# Designing a minibinder against a *Vibrio* dual OB domain protein

The target is a dual OB domain-containing protein from *Vibrio*, and the sequence used here may be only one domain of it. OB folds are compact β-barrels, many of which bind nucleic acids or sugars.

Target sequence: MTQAYVGPYVITDLTRFSKGDNICIAATKPFTNEFVRPLPYLTIKKCKALSLKPGSIVFFDNMAPKPNSFKPHVEDVKAGNLNTNGYCTKEQFHKTLEGSLSKSVRDGFGVDIPQNQKYIPHSTPPESSIVTIKVSPSNFKIVRDDYDKLRAHFTDSDGNKFSFLSITDRRFYDHVVKLFADGKLDEVNNFIGQQDELYLRVGLSRSYTVGERSGYWMQVNGIYTFPNYFEEINAYE

The site combines three kinds of surface. Loops supply Ala4, Tyr5, Val6, Gly7 and Pro8, then Lys29, Pro30 and Phe31. Strands supply Ile57, Phe59 and Asn85, and a helix supplies Gln92, Lys95 and Thr96. Much of it is greasy or aromatic, with two lysines and some exposed backbone adding polar character.

The binder is a 68-residue minibinder that meets this site mainly with two helices.

Starting binder sequence: QLSSADRRLLRALRYQYFNGGMSRDEFFEYAEFFFGIDPESPEGLSLLASISSSSDDDDDDDSFSFSS

Computed backbone of the complex, before any changes:
């Protein structure tokens, strides 16, 4: 018997690809730490039509396991049409992030990761593809790389450093790129640094090879501050 | 009193419960999370009573269902 409606979920990740109009989401159950990555991917047009944002409350018409889902991307599902039901409150979104919290990147993925390494080798695939961590806002920075691309630096609560990670958080990235073009990158980092709490959703890419380095590359899927967030991209009330 | 958005969410939760897609315990976990309703309180007991009745839809001018 197929369920007619599946949910509710809270969207905790709404991510861009480097090219094209596809949007990947992670839909998280707020009290079980479980999330799903529904396929097929959404488009930018669809997300805009639905006013879809992190903090959106969503249902799917149906959902089924995806055959041949392998570690670390075990959360892939086949899903029917996505339907929205408004947005969670700030408190509800905060609770959703807290409910999925891991101590550190290493702890969340359950694998050893050398300092400043950006990928996890195929030989040690994690049991899940996204973790939530909480970091001190003073230990996080948006930086410009040598090609004027915006990247994330942070140190997690175990003291492990991560440098130049890709920012896949679509709404955050688009907002910060505009501010960077206006010479306001310092304002972004100052705003973040003034907040009490910072949660990061750290996700793994599909298998990718750069020279001799092959594996699952860490990306920052979500960047969420409390008590305040950027008004221009705030989706929760 | 529940907002219009909260009533739509509650209706969707009840729909899943009545169609076998959600256990009673899971329904109350969602109710606590989204509405702050203690399942052992008078509000929780009232909520349980409302999920056993289809007439709850008559208290709302909006008629909602999720499309399939």

In the starting model, helix 1 of the binder laid Leu9, Ala12 and Leu13 against the target's Pro8 and Phe59, with Tyr15 and Gln16 near Tyr5. Helix 2 placed Tyr30, Phe33 and Phe34 over a stretch running from Pro8 and Ile57 to Pro30, Phe31 and Gln92, while Glu26 formed a salt bridge with Lys29. Phe66, in the C-terminal tail, touched Tyr5, Phe59 and Asn83.

Every structure and every outcome below was computed by a prediction model, not measured, so whether any of these designs really binds is unknown.

Each candidate was compared with the parent sequence, meaning the best design so far.

## Alanine 5 to threonine, serine 68 to aspartate

The first candidate changed one residue at the start of helix 1 and one at the very end of the chain. It was predicted to bind about as tightly as the parent sequence, which stayed unchanged. In the parent, the backbone of Ala5 hydrogen-bonded to the target's Asn85; Thr5 only grazed that residue. Position 68 had no steady contact with either side chain. The whole binder also shifted on the target, so the lost hydrogen bond cannot be weighed on its own.

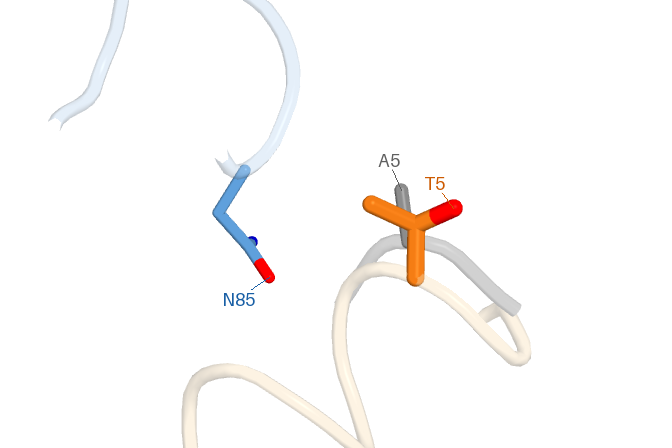
Close-up of alanine 5 to threonine beside the target's Asn85, with the old side chain in gray, the new one in orange and the target residue in blue. The close-ups each come from a single predicted structure, whose polar contacts are dashed; the description keeps to bonds found in a majority of the models.

## Serine 67 to arginine

This candidate put a long, positively charged side chain in the binder's tail. The prediction was again level with the parent sequence, and the edit was not carried forward. Ser67 had made only slight contact with the target's Asn83, and Arg67 made no steady contact at all. Elsewhere, the binder's Leu9 reached Asn85 and its Asn19 reached Thr2, but these small gains came with no predicted benefit.

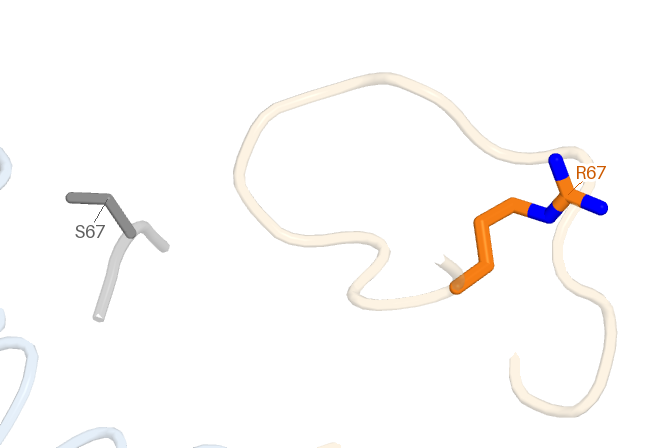
Close-up of serine 67 to arginine, where no target residue is close enough to be drawn.

## Phenylalanine 66 to leucine, serine 68 to asparagine

Here the tail's aromatic residue became a smaller greasy one, alongside a polar swap at the last position. Predicted binding was essentially unchanged, so the parent sequence stood. Phe66 had rested against the target's Tyr5, Phe59 and Asn83, and Leu66 lost all three. Residue 68 was clear of the target before and after. That so much contact could go without a predicted penalty suggests the tail contributed little, though Leu9 did gain contact with Asn85 in the same model.

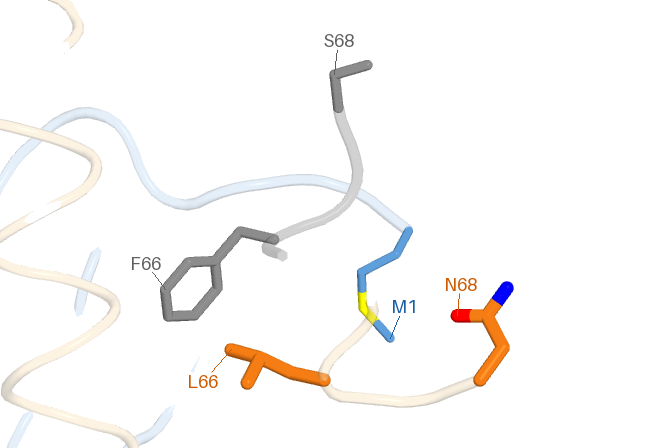
Close-up of phenylalanine 66 to leucine and serine 68 to asparagine, with the target's Met1 drawn.

## Glutamate 29 to arginine

This single edit reversed a charge on helix 2. The candidate was predicted to bind more tightly than the parent sequence and became the new parent. Both Glu29 and Arg29 lay against the target's Phe31. Around them, Phe33 gained contact with Phe31, and Leu9 exchanged Pro8 for Asn85. Two hydrogen bonds disappeared: one from the backbone of Ala5 to Asn85, the other from the side chain of Tyr30 to the backbone of Pro8. The contacts alone do not explain the gain. One possibility is that a positive charge suits the aromatic ring of Phe31 better than a negative one.

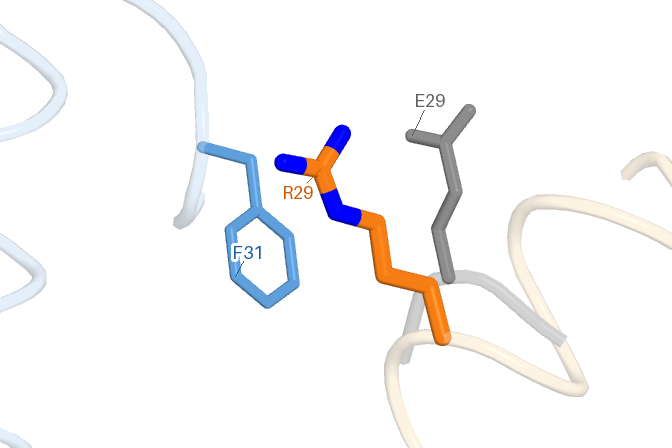
Close-up of glutamate 29 to arginine beside the target's Phe31.

## Leucine 9 to methionine, glutamate 26 to lysine, phenylalanine 33 to methionine

Three interface positions changed at once. This candidate was predicted to bind far more weakly, and the model found no dependable placement for it on the target. In the parent sequence, Leu9 met Ile57, Phe59 and Asn85, while Phe33 covered Pro30, Phe31, Gln92 and Lys95. Glu26 sat at the edge of contact with Lys29, where a lysine would bring two positive charges together. That may have hurt, but the three edits cannot be separated here. None was kept.

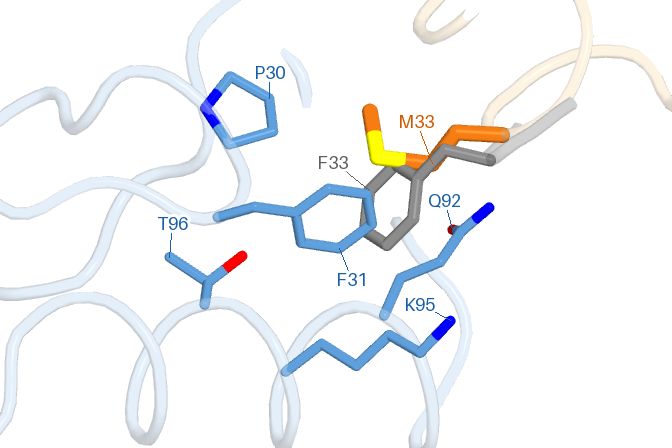
Close-up of phenylalanine 33 to methionine, with the target's Pro30, Phe31, Gln92, Lys95 and Thr96.

## Leucine 13 to alanine

One greasy side chain on helix 1 was cut down to a methyl group. Predicted binding became far weaker, with no reliable docked arrangement, and the parent sequence kept its leucine. Leu13 had nestled against the target's Pro8 and Phe59. Alanine is also nonpolar but much smaller, so the likely reason is lost bulk against those two residues. As the only edit, it carries the whole predicted loss.

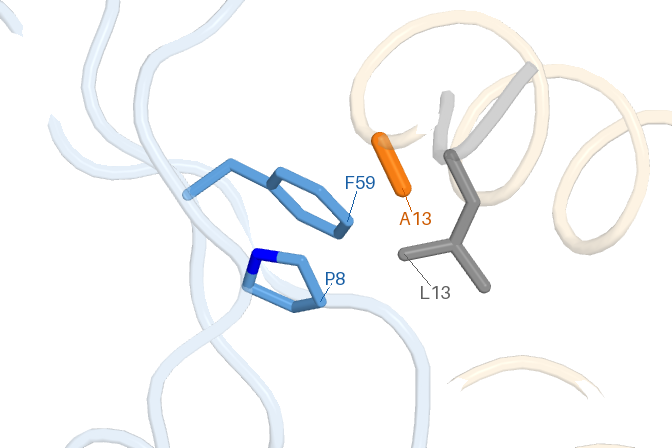
Close-up of leucine 13 to alanine beside the target's Pro8 and Phe59.

## Arginine 8 to lysine

This edit kept the positive charge at position 8 of helix 1. The candidate was predicted to bind about as well as the parent sequence, which did not change. Arg8 had only skimmed the target's Asn85, whereas the side chain of Lys8 hydrogen-bonded to the backbone of Thr84. The extra bond brought no clear predicted gain.

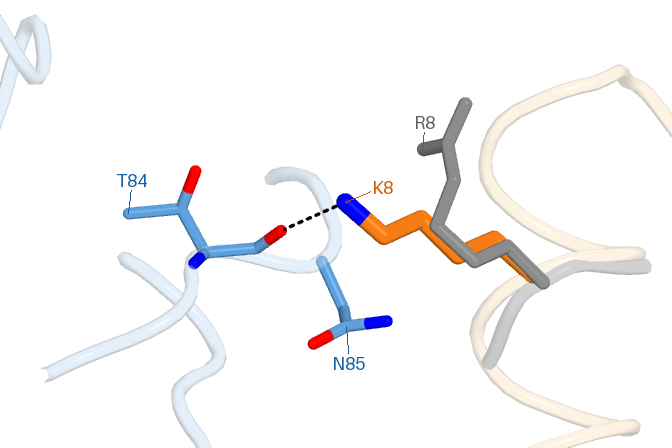
Close-up of arginine 8 to lysine near the target's Thr84 and Asn85.

## Phenylalanine 33 to leucine

An aromatic side chain on helix 2 became a branched, nonpolar one. The candidate was predicted to bind more weakly, so Phe33 was retained. Leu33 touched the same target residues, Pro30, Phe31, Gln92 and Lys95, and kept the backbone hydrogen bond to Gln92. Since the contact list was unchanged, the loss probably reflects how well the side chain filled the site: leucine is smaller and has no aromatic ring.

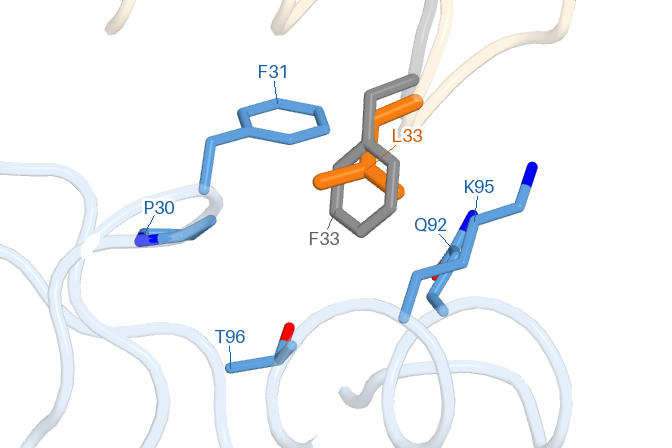
Close-up of phenylalanine 33 to leucine, with the target's Pro30, Phe31, Gln92, Lys95 and Thr96.

## Leucine 9 to tyrosine, phenylalanine 34 to histidine

This pair altered one greasy position on each helix. Predicted binding fell steeply, and the model could not place the binder with confidence. The parent sequence was left alone. Its Leu9 touched Ile57, Phe59 and Asn85, and its Phe34 met Pro8 and Ile57 while its backbone hydrogen-bonded to Gln92. Both replacements put polar groups into mostly nonpolar surroundings, a plausible cause, but the result does not show which edit did the damage.

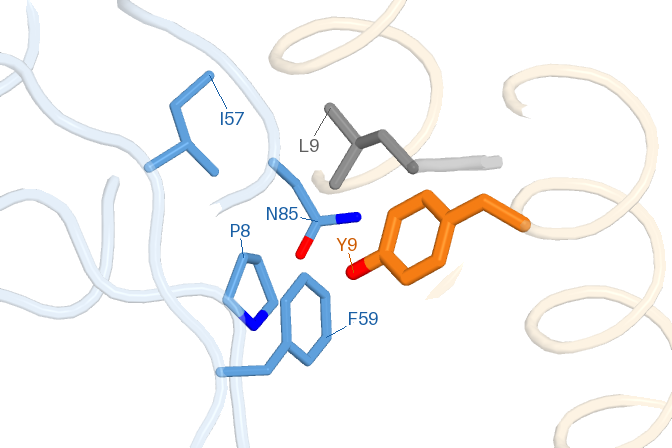
Close-up of leucine 9 to tyrosine, with the target's Pro8, Ile57, Phe59 and Asn85.

## Phenylalanine 33 to tyrosine

This edit kept the aromatic ring and added a hydroxyl group. The candidate was predicted to bind far more weakly than the parent sequence, and phenylalanine stayed. On paper, Tyr33 looked well connected: its side chain hydrogen-bonded to the backbone of Gln92 and to Thr96, and its own backbone bond to Gln92 survived. It did lose contact with Lys95. The probable reason is that the hydroxyl fits poorly in a spot that favors a purely nonpolar ring, and the new hydrogen bonds did not make up for it.

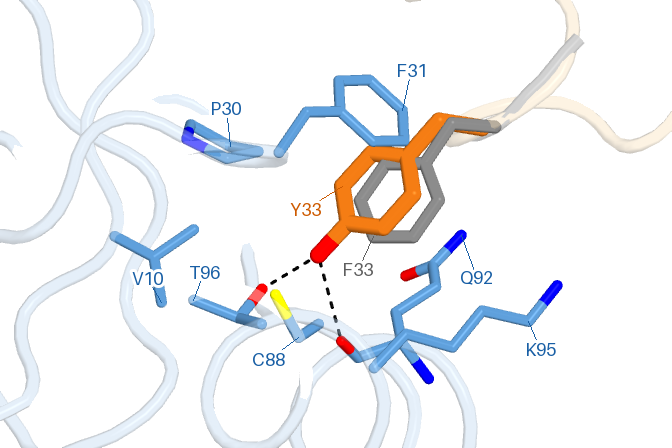
Close-up of phenylalanine 33 to tyrosine, with the target's Val10, Pro30, Phe31, Cys88, Gln92, Lys95 and Thr96.

## Glutamine 16 to valine, aspartate 59 to glutamate

A polar residue on helix 1 became a small greasy one, while a loop residue kept its negative charge on a longer side chain. The candidate was predicted to bind much more tightly, and both edits entered the parent sequence. Gln16 had touched Tyr5 and Phe59 and used its side chain to hydrogen-bond to the backbone of Tyr5. Val16 gave up that bond but kept both neighbors. Residue 59 had no steady contact either way. A nonpolar side chain suits the two aromatic residues, which makes valine the likelier source of the gain, although the edits were not tested apart.

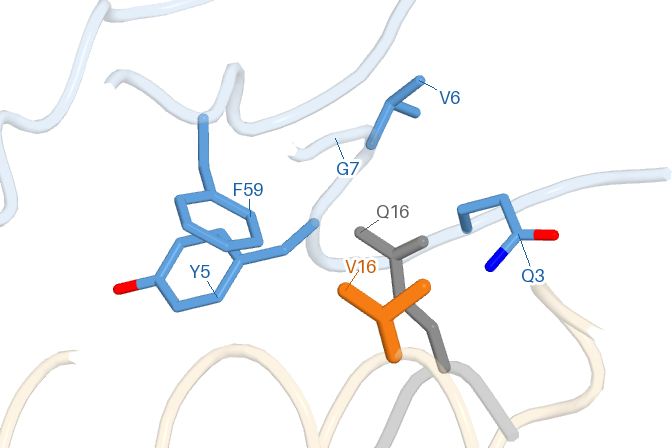
Close-up of glutamine 16 to valine, with the target's Gln3, Tyr5, Val6, Gly7 and Phe59.

## Arginine 8 to tyrosine, alanine 12 to serine

Both edits fell on helix 1. The prediction showed no real difference from the parent sequence, and neither was adopted. Tyr8 brushed Asn85 much as Arg8 had. Ser12 stayed against Phe59, as Ala12 had, and added a hydrogen bond with Asn85. That bond gave no visible advantage in this pairing.

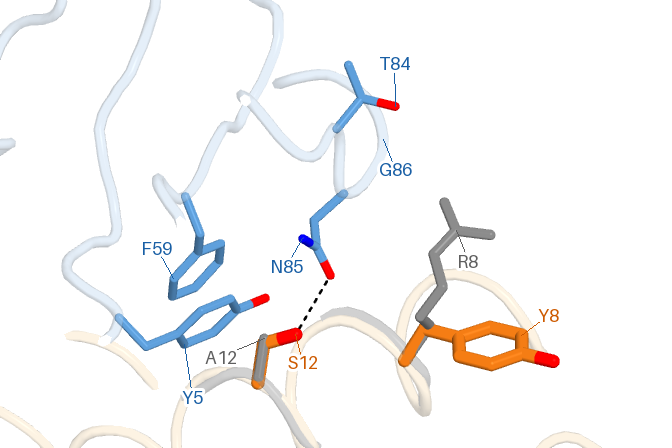
Close-up of arginine 8 to tyrosine and alanine 12 to serine, with the target's Tyr5, Phe59, Thr84, Asn85 and Gly86.

## Asparagine 19 to glutamate, methionine 22 to alanine, phenylalanine 34 to isoleucine

This candidate combined a new negative charge, a shortened loop side chain and the loss of an aromatic ring. It was predicted to bind far more weakly, without a trustworthy position on the target, and all three edits were dropped. In the parent sequence, Asn19 had no steady contact and Met22 lightly touched Gly7 and Pro8. Phe34 was much more involved, meeting Pro8 and Ile57. Losing its ring is a reasonable suspect, but no single edit can be blamed.

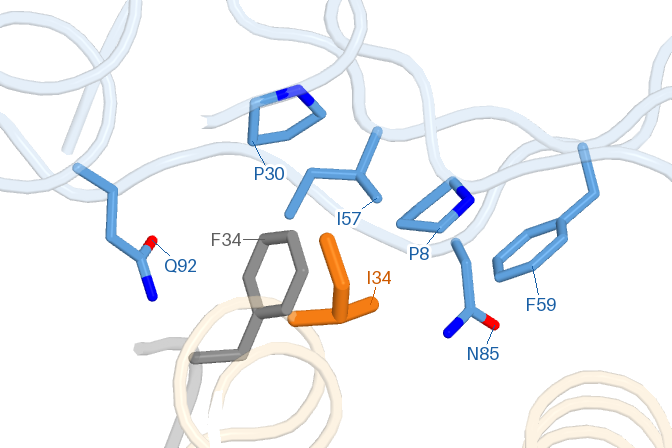
Close-up of phenylalanine 34 to isoleucine, with the target's Pro8, Pro30, Ile57, Phe59, Asn85 and Gln92.

## Arginine 14 to lysine, tyrosine 15 to arginine, asparagine 19 to glutamine

Three edits clustered toward the end of helix 1. Together they were predicted to bind more tightly, and all three joined the parent sequence. Residue 14 stayed clear of the target, and Arg15 lay against Tyr5 as Tyr15 had. The clearest change was at position 19: Asn19 had no steady contact, while the longer Gln19 reached Ala4 and hydrogen-bonded through its side chain to the backbone of Tyr5. Val16 also picked up Val6. Glutamine's extra reach may have helped, but the gain belongs to the set.

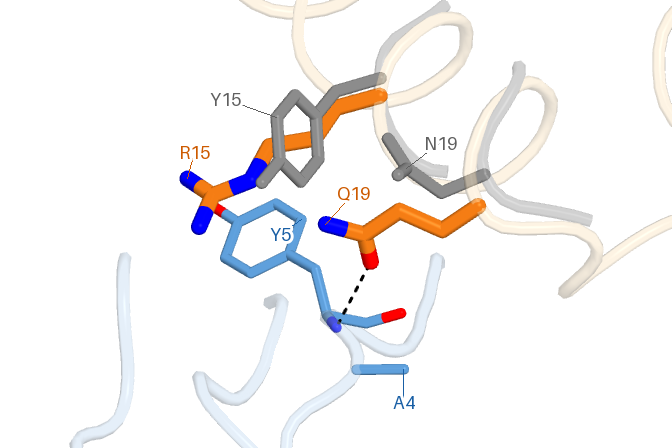
Close-up of tyrosine 15 to arginine and asparagine 19 to glutamine beside the target's Ala4 and Tyr5.

## Arginine 8 to lysine, leucine 13 to isoleucine, aspartate 56 to serine

This candidate revisited two helix 1 positions and removed a negative charge from a loop. Predicted binding held steady, and the parent sequence was kept. Ile13 met Pro8 and Phe59 just as Leu13 had, consistent with the site accepting either of two similarly sized greasy side chains. Lys8 rested on Asn85, residue 56 was away from the target throughout, and Gln19 lost its contact with Ala4.

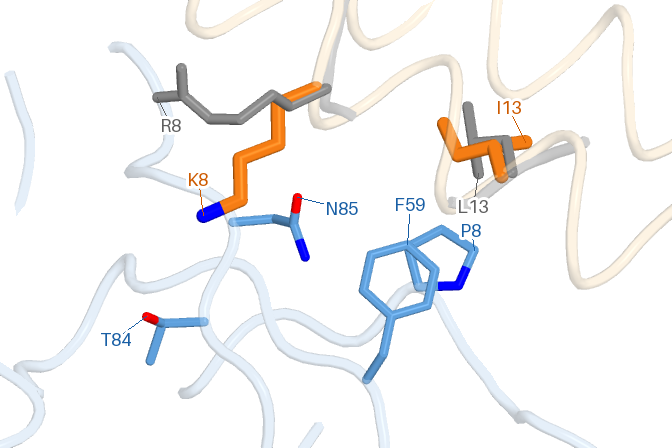
Close-up of arginine 8 to lysine and leucine 13 to isoleucine, with the target's Pro8, Phe59, Thr84 and Asn85.

## Alanine 12 to serine

Here the serine edit was made alone. The candidate was predicted to bind about as tightly as the parent sequence, which kept its alanine. Ser12 again touched Phe59 and formed a hydrogen bond with Asn85. The added bond may simply have been offset by the cost of placing a polar group there.

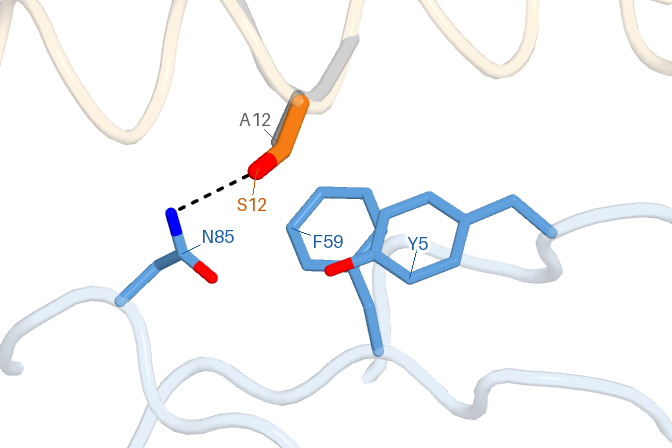
Close-up of alanine 12 to serine, with the target's Tyr5, Phe59 and Asn85.

## The best design

The best design was the one that combined arginine 29, valine 16, glutamate 59, lysine 14, arginine 15 and glutamine 19. It was predicted to bind far more tightly than the starting binder, in a confidently modelled pose.

Final binder sequence: QLSSADRRLLRALKRVYFQGGMSRDEFFRYAEFFFGIDPESPEGLSLLASISSSSDDDEDDDSFSFSS

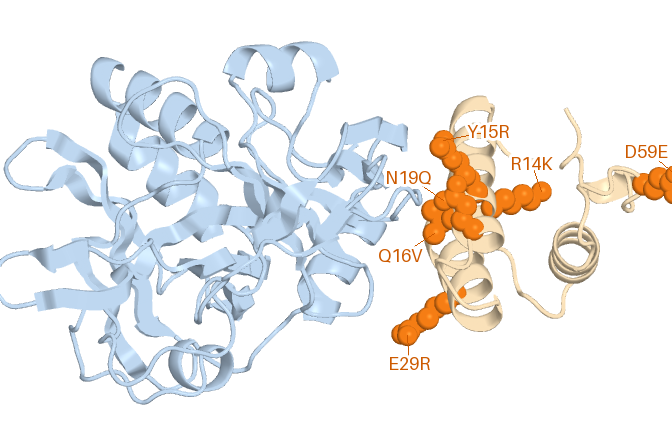
The whole final complex, with the target in pale blue, the binder in pale orange and the side chains that differ from the start shown as orange spheres.

## What this target wants from a binder

The predictions favor a greasy face on helix 1. Position 13 needs nonpolar bulk against Pro8 and Phe59: leucine served well, isoleucine was tolerated alongside other edits, and alanine was too small. Valine at 16 suits Tyr5 and Phe59, though its gain arrived together with a distant loop edit. Leucine at 9 is worth keeping, since both candidates that replaced it fared badly, but each carried other changes.

On helix 2, position 33 calls for phenylalanine. Leucine weakened the prediction and tyrosine weakened it greatly, so both the ring and its nonpolar character seem to matter. Phenylalanine at 34 is a sensible default, with the caution that it was never tested alone. Arginine is favored over glutamate at 29, beside Phe31. Glutamate at 26 faces Lys29 in the final model, which makes a positive charge there a poor bet. Tyr30 covers Pro8, Pro30 and Phe31, but it was never varied.

At the rim, glutamine at 19 can reach the Ala4 and Tyr5 loop, and arginine at 15 can lie against Tyr5; both came in as part of a favorable set. Positions 8 and 12 tolerated the changes tried, and the tail edits made little difference.

The main things to avoid are shrinking the greasy contacts, putting polar groups where phenylalanine 33 sits, and assuming that another hydrogen bond means tighter binding. Several candidates gained one without any predicted benefit.